The starting design is a 94-residue minibinder against a LysR substrate binding domain protein from Streptomyces.

Target sequence: MEVATSWLPVREPDLTVGPAVAIEPLVLMVAADHPLTTRDRVSMEDLADWQLPHSAAPIPEYWQQTLVPTHTPGGRPIRRGPKVSTIQEVAAVVAAGEAICLIHGDAAQYYQWPGLRYLRPYDAPLGTWVLIWPTAGETDLVQALAQAARDAGPHSR

Starting design: SLLNEYLKLKVKFLIELSKAHPPFSSKDFRVFVKLPKKAEKGLVEEVKDLLDVPREYYKDSKGINKELYKELMRLLKEMQKIAKKLAEEEEKKQ

Modelled complex:
């Protein structure tokens, strides 16, 4: 029997989507000396002027687009540049100024390396984290975990 | 209740663990943690099994940083304390 947390959307038909456990805005990882760091504010529209890293792994496209959108809110295309397999590779290409990257804001606290800086686009979308589990594997223990999550409510920043 | 406290820590552990698997990972894009079936394992044994998860990931993935590893282990230690208290309370009822 298995359970996980995941951000939305979840489109696999054999998974049950449980309660929200965290809600937080996305943030933008850039090089510490990136031109965007000199701006009073940044927008999701700015992504059209830079490249984003994208996964070397075969992950579903709808899932990749949650952090690697193909267009800005205004409809401008966003370029995909370096292929990456790990957060260390992401950090390397971003610190070198080759790309900028969206990540979940709460995760950024664990990736505070000297060559990186995090910016908050004023129009950043929210990431919603949920419990998920295989529908066929649902048990009383999974339901008790889900109820504890509902009782606690989602964490937010 | 102690059980509710344990389950809330487990939710937090699952949230933090998902940060070890960024969307660019090639292994599993979603992390699943096994829960004990109703009658097969107690919570003390569950925590013992869970202690290996951050250790294996930290060892296999050069991606998990030291602060995330510390937090995962802290949560499991808190869960372990509660699981042991729950097991002791169950034994006294017998």

The binder's first helix lies against target Leu145, Val21 and Tyr110. The following loop sets binder Phe24, Phe29 and Phe32 among largely hydrophobic target residues and pairs with the backbone of the target's N-terminus. All structures and binding effects here, however plausible, are computed rather than measured. Each mutant is built on and compared with the template, meaning the best design up to that point.

## Mutant 1

Q: How does the Lys8Gly + Lys38Tyr mutant bind compared with the template?

A: It is predicted to bind more weakly. Binder position 8 loses target Ala152, while Tyr38 settles against target Leu141. Glycine may destabilize the helix, but neither edit is tested alone.

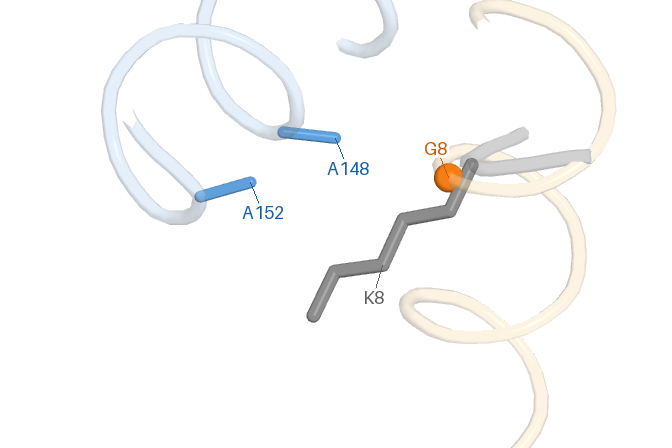
Lys8Gly near target Ala148 and Ala152, with the old side chain gray, the new residue orange and target residues blue. Dashes in these pictures mark polar contacts in a single prediction; the description keeps to bonds found in a majority of the models.

## Mutant 2

Q: Does Lys34Glu impair binding?

A: Yes, predicted binding is impaired. The lysine grazes target Met1 and Glu2, whereas glutamate holds neither, and binder Leu35 loses its backbone hydrogen bond to Met1. Repulsion from Glu2 may loosen this stretch.

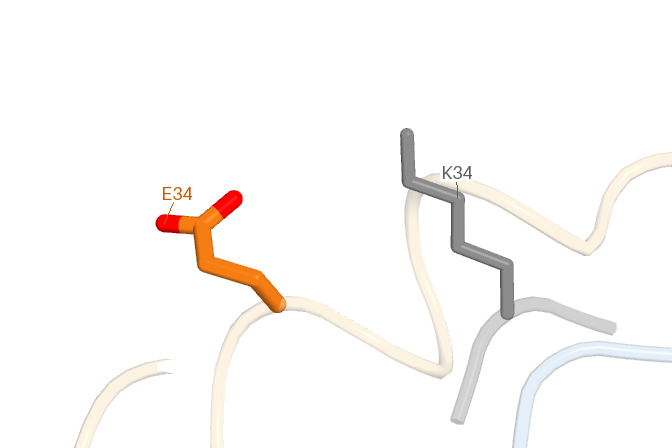
Lys34Glu, with the old binder overlaid on the new pose and no target residue close enough to draw.

## Mutant 3

Q: Suppose Phe24Tyr + Lys34Leu were introduced. What would happen to binding?

A: It is expected to weaken greatly. In the template, Phe24 nestles among target Val68, Val84, Val90 and Cys101, where an added hydroxyl might fit poorly, and Lys34 skirts the target's N-terminus. The mutant cannot be placed reliably, so the cause remains uncertain.

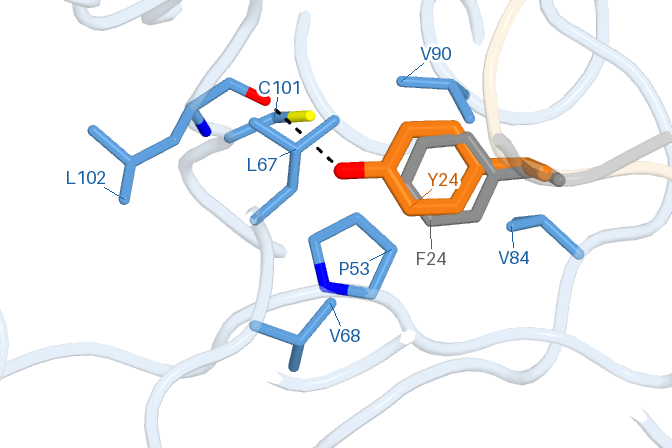
Phe24Tyr with target residues including Val68, Val84, Val90 and Cys101.

## Mutant 4

Q: How does Leu7Gln + Ile15Val compare with the template?

A: Its modelled binding is about the same, so the edits are not kept. Binder Gln7 gives up target Ala144 but retains Leu145, and binder Val15 still reaches target Val21. Both replacements seem to preserve enough contact.

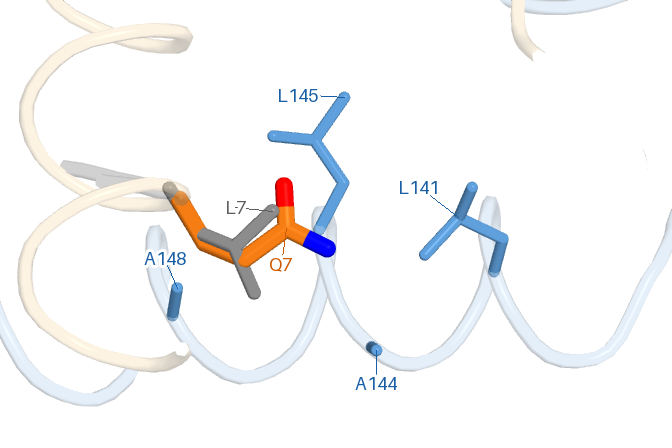
Leu7Gln beside target Leu141, Ala144, Leu145 and Ala148.

## Mutant 5

Q: Does Phe29Met impair binding?

A: No, predicted binding is essentially intact. Methionine keeps the contact with target Trp63 but drops Ile59 and Pro60, suggesting that those two contacts add little. The template stays unchanged.

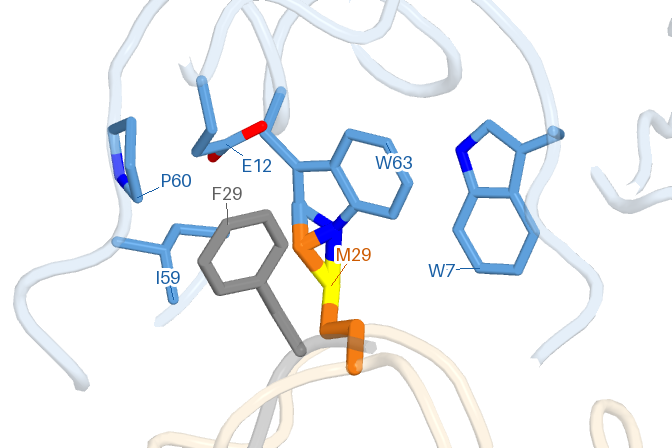
Phe29Met near target Ile59, Pro60 and Trp63.

## Mutant 6

Q: Suppose Lys62Arg were introduced. What would happen?

A: Little change in binding is predicted. The lysine has no lasting partner, while arginine reaches target Thr86, an addition apparently too minor to matter.

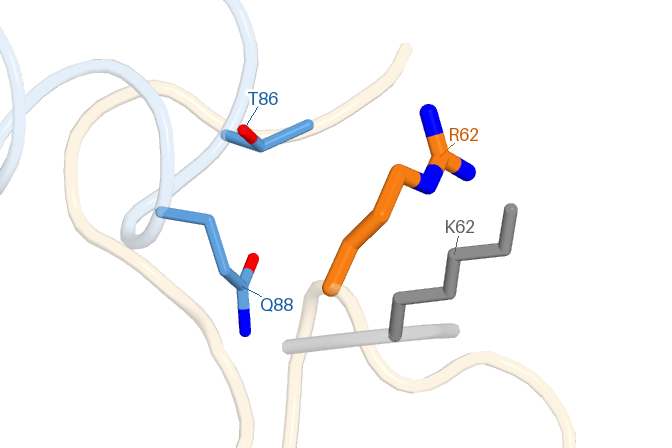
Lys62Arg beside target Thr86 and Gln88.

## Mutant 7

Q: How does Glu16Phe + Glu67Asp bind relative to the template?

A: It is computed to bind about equally well. Binder Phe16 removes a negative charge near target Asp106 but sacrifices a hydrogen bond to target Tyr110, and these effects may cancel. Either acid at binder position 67 only brushes Tyr110.

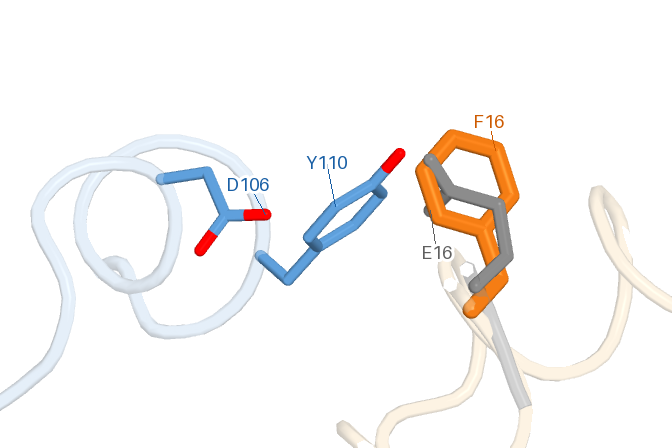
Glu16Phe with target Asp106 and Tyr110.

## Mutant 8

Q: Does Leu14Val + Phe32Leu impair binding?

A: Yes, predicted binding is severely impaired. Binder Leu32 leaves the site that phenylalanine fills among target Val3, Ala4, Leu15, Ile132 and Pro134. Binder Val14 loses target Val3 and a backbone hydrogen bond to Thr5. Either smaller side chain could be responsible.

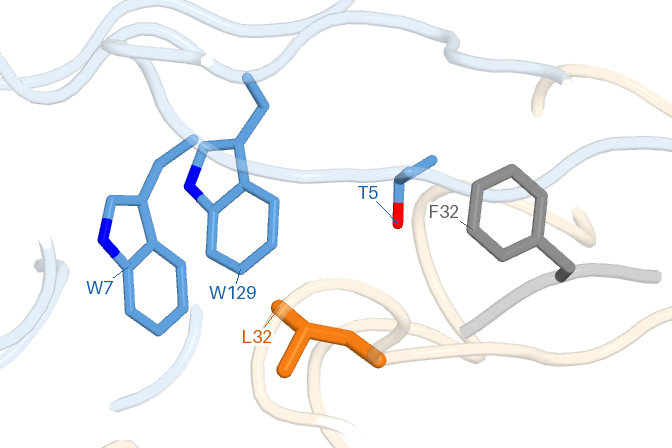
Phe32Leu with target Thr5, Trp7 and Trp129, the old binder overlaid on the new pose.

## Mutant 9

Q: Suppose the binder carried Lys19Glu + Arg30Met. How would binding respond?

A: It is expected to weaken. Binder Glu19 turns a salt bridge with target Asp106 into a like-charge encounter. Binder Met30 touches target Leu15 but forfeits arginine's salt bridge to Glu12 and hydrogen bond to Ser6. Both lost positive charges may contribute.

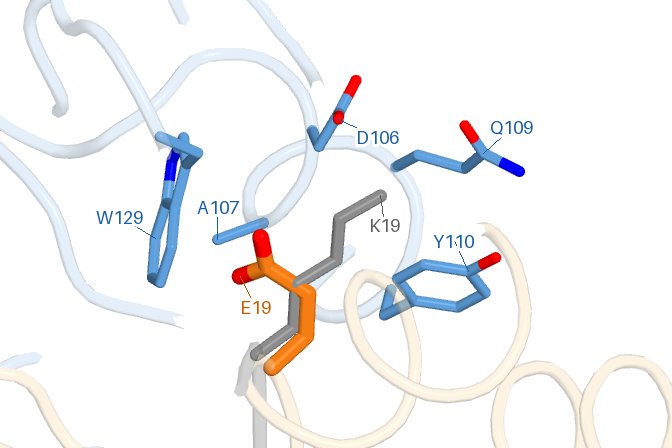
Lys19Glu near target Asp106, Ala107 and Tyr110.

## Mutant 10

Q: How does Leu7Ala compare with the template?

A: It is predicted to bind more weakly. Leucine rests against target Ala144 and Leu145, while alanine only skims Leu145 and Ala148. A methyl group is probably too short to cover this hydrophobic helix face.

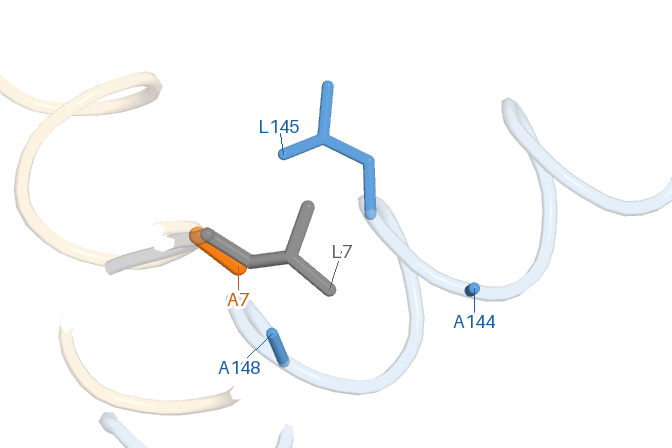
Leu7Ala facing target Ala144, Leu145 and Ala148.

## Mutant 11

Q: Does Lys37Leu impair binding?

A: Yes, modelled binding falls sharply. Leucine makes fuller contact with target Leu141 than lysine does, but binder Leu35 loses its backbone hydrogen bond to target Met1. The loop may shift, though the contacts hardly explain so large a drop.

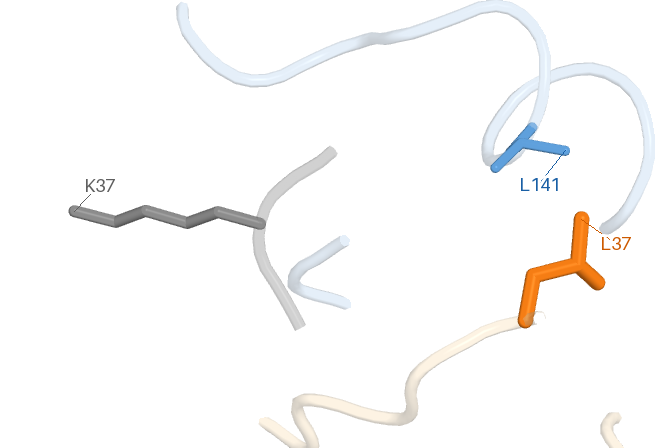
Lys37Leu beside target Leu141, with the old binder superimposed on the new pose.

## Mutant 12

Q: Suppose Phe32Trp were introduced. What would happen to binding?

A: It is predicted to improve. Tryptophan keeps phenylalanine's contacts with target Glu2, Val3, Ala4, Leu15, Ile132 and Pro134, and adds Trp133. The larger ring system probably fills this mostly nonpolar site more completely. This mutant becomes the template.

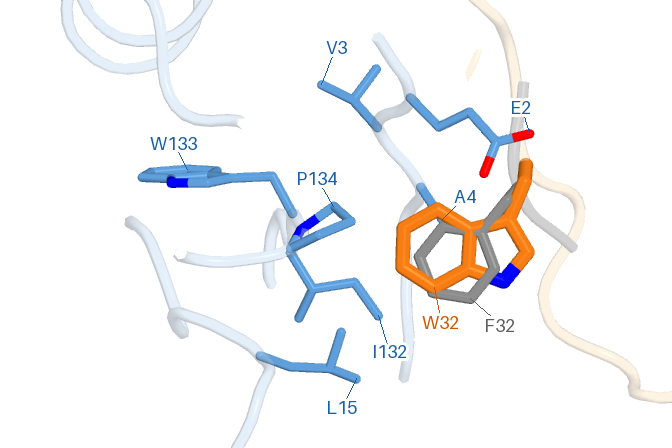
Phe32Trp among target residues including Val3, Leu15, Ile132, Trp133 and Pro134.

## Mutant 13

Q: How does Lys10Trp bind compared with the template?

A: Its computed binding is weaker. Lysine lies against target Leu145, which tryptophan scarcely reaches, and binder Ile64 loses target Trp113. A slender, flexible chain may fit here more easily than a rigid ring.

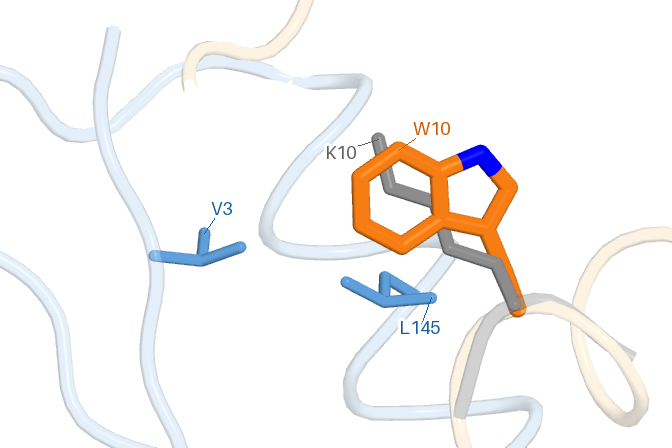
Lys10Trp with target Val3 and Leu145.

## Mutant 14

Q: Does Leu7Tyr impair binding?

A: Yes, binding is predicted to suffer. Tyrosine keeps target Ala144 and Leu145 and trades Leu141 for Ala148, while binder Asn4 and Lys8 lose their contacts with target Asp151. The ring may nudge the helices apart.

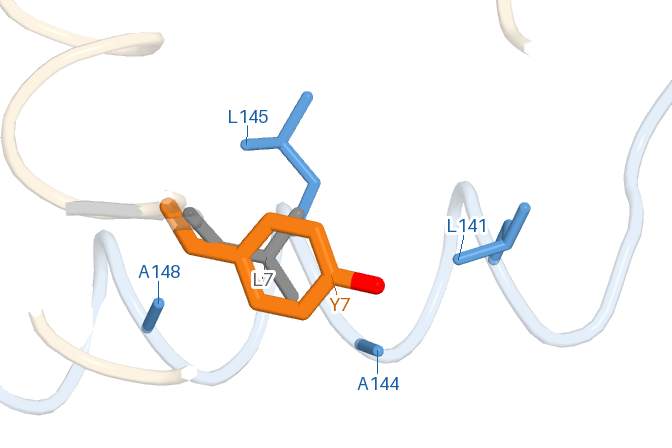
Leu7Tyr against target Leu141, Ala144, Leu145 and Ala148.

## Mutant 15

Q: Suppose Asn4Lys + Pro22Asn were introduced. What would happen?

A: Binding is expected to improve. Binder Asn22 replaces proline's contact with target Ile87 with a hydrogen bond to the backbone of Ser85, while binder Lys4 loses asparagine's bond to target Asp151. Binder Ile15 and Ser18 also gain hydrogen bonds to target Arg157. The new bonds may outweigh the losses, though neither edit can be credited alone. Both join Phe32Trp in the template.

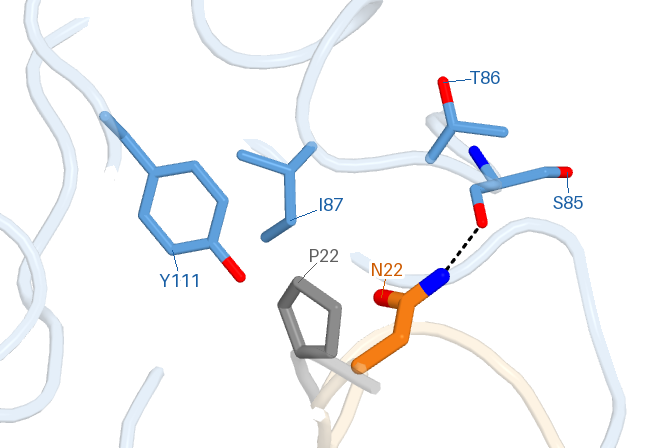
Pro22Asn near target Ser85, Thr86, Ile87 and Tyr111.

## Mutant 16

Q: How does Lys12Arg compare with the template?

A: It is predicted to bind much as the template does, and is not kept. The charge is conserved, and neither side chain consistently meets the target.

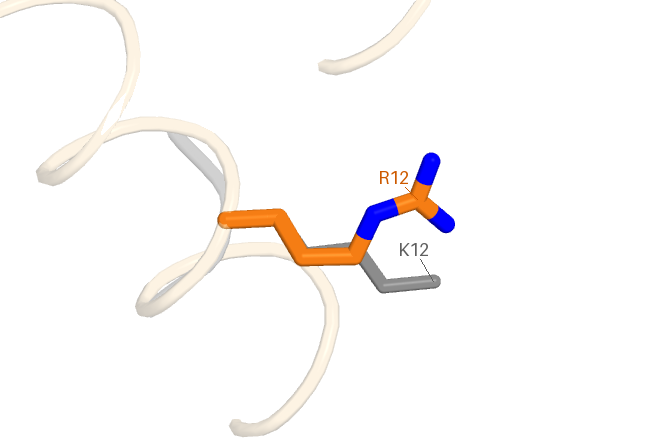
Lys12Arg, with no target residue near enough to show.

## Mutant 17

Q: Does Leu14Phe + Asn22Ser impair binding?

A: Yes, predicted binding is far weaker. Binder Phe14 keeps target Val3 and adds Ala4, Thr5 and Leu131, but binder Val11 loses target Leu145. Binder Ser22 lacks the hydrogen bond to target Ser85. Crowding by the ring, the missing bond or both could be at fault.

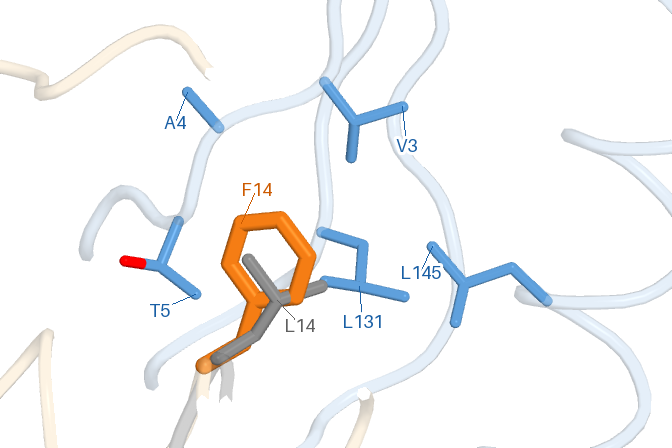
Leu14Phe among target Val3, Ala4, Thr5, Leu131 and Leu145.

## Mutant 18

Q: Suppose the binder carried Leu7Phe + Lys19Ile. What would happen to binding?

A: It is expected to weaken. Binder Phe7 adds target Ala148 to leucine's contacts, but binder Val11 loses that same residue. Binder Ile19 loses lysine's hydrogen bond to target Tyr110 and offers no positive charge to Asp106. Either the added bulk or the lost polarity may matter.

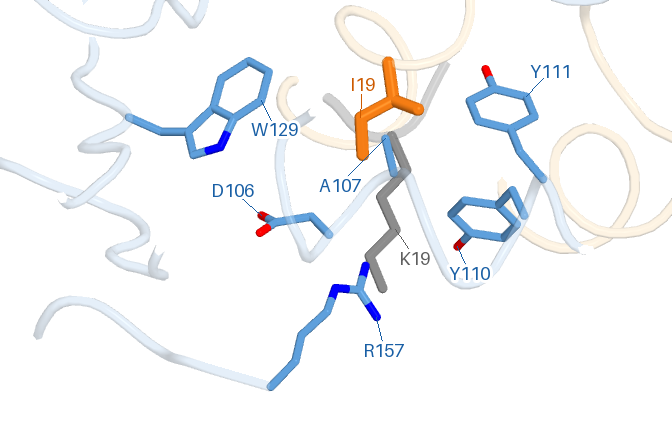
Lys19Ile near target Asp106, Ala107, Tyr110 and Arg157.

## What the predictions favor

The best design is mutant 15, carrying Asn4Lys + Pro22Asn + Phe32Trp, and its predicted binding is far better than that of the starting design.

Final design: SLLKEYLKLKVKFLIELSKAHNPFSSKDFRVWVKLPKKAEKGLVEEVKDLLDVPREYYKDSKGINKELYKELMRLLKEMQKIAKKLAEEEEKKQ

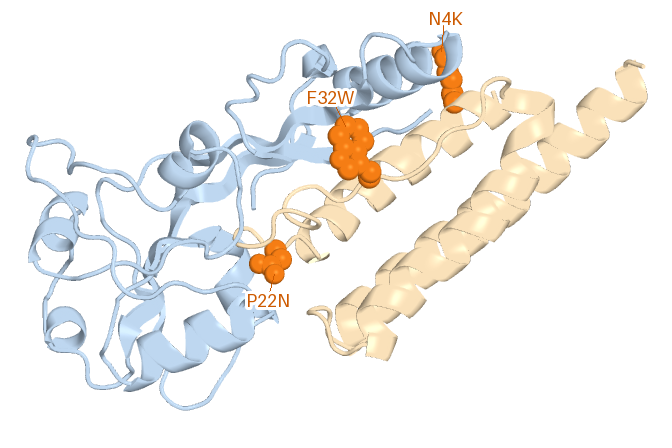
The final complex, with the target pale blue, the binder pale orange and side chains that differ from the start as orange spheres.

The predictions favor a large aromatic at binder position 32, with tryptophan ahead of phenylalanine. At position 7 they favor a medium-sized chain such as leucine against target Leu145, with glutamine apparently tolerated. Position 29 accepts phenylalanine or methionine against target Trp63.

Paired edits give less certain support to binder Phe24 in its hydrophobic pocket, Leu14 against target Val3, and Asn22 bonding to the target backbone. They also point to positive charges at binder positions 19 and 30, near target Asp106 and Glu12.

The predictions further favor keeping binder Val33 and Leu35 paired with the target's N-terminal backbone. Substitutions to avoid in the binder are glutamate at 34 and leucine at 37, which both cost part of that pairing, along with alanine or tyrosine at 7 and tryptophan at 10.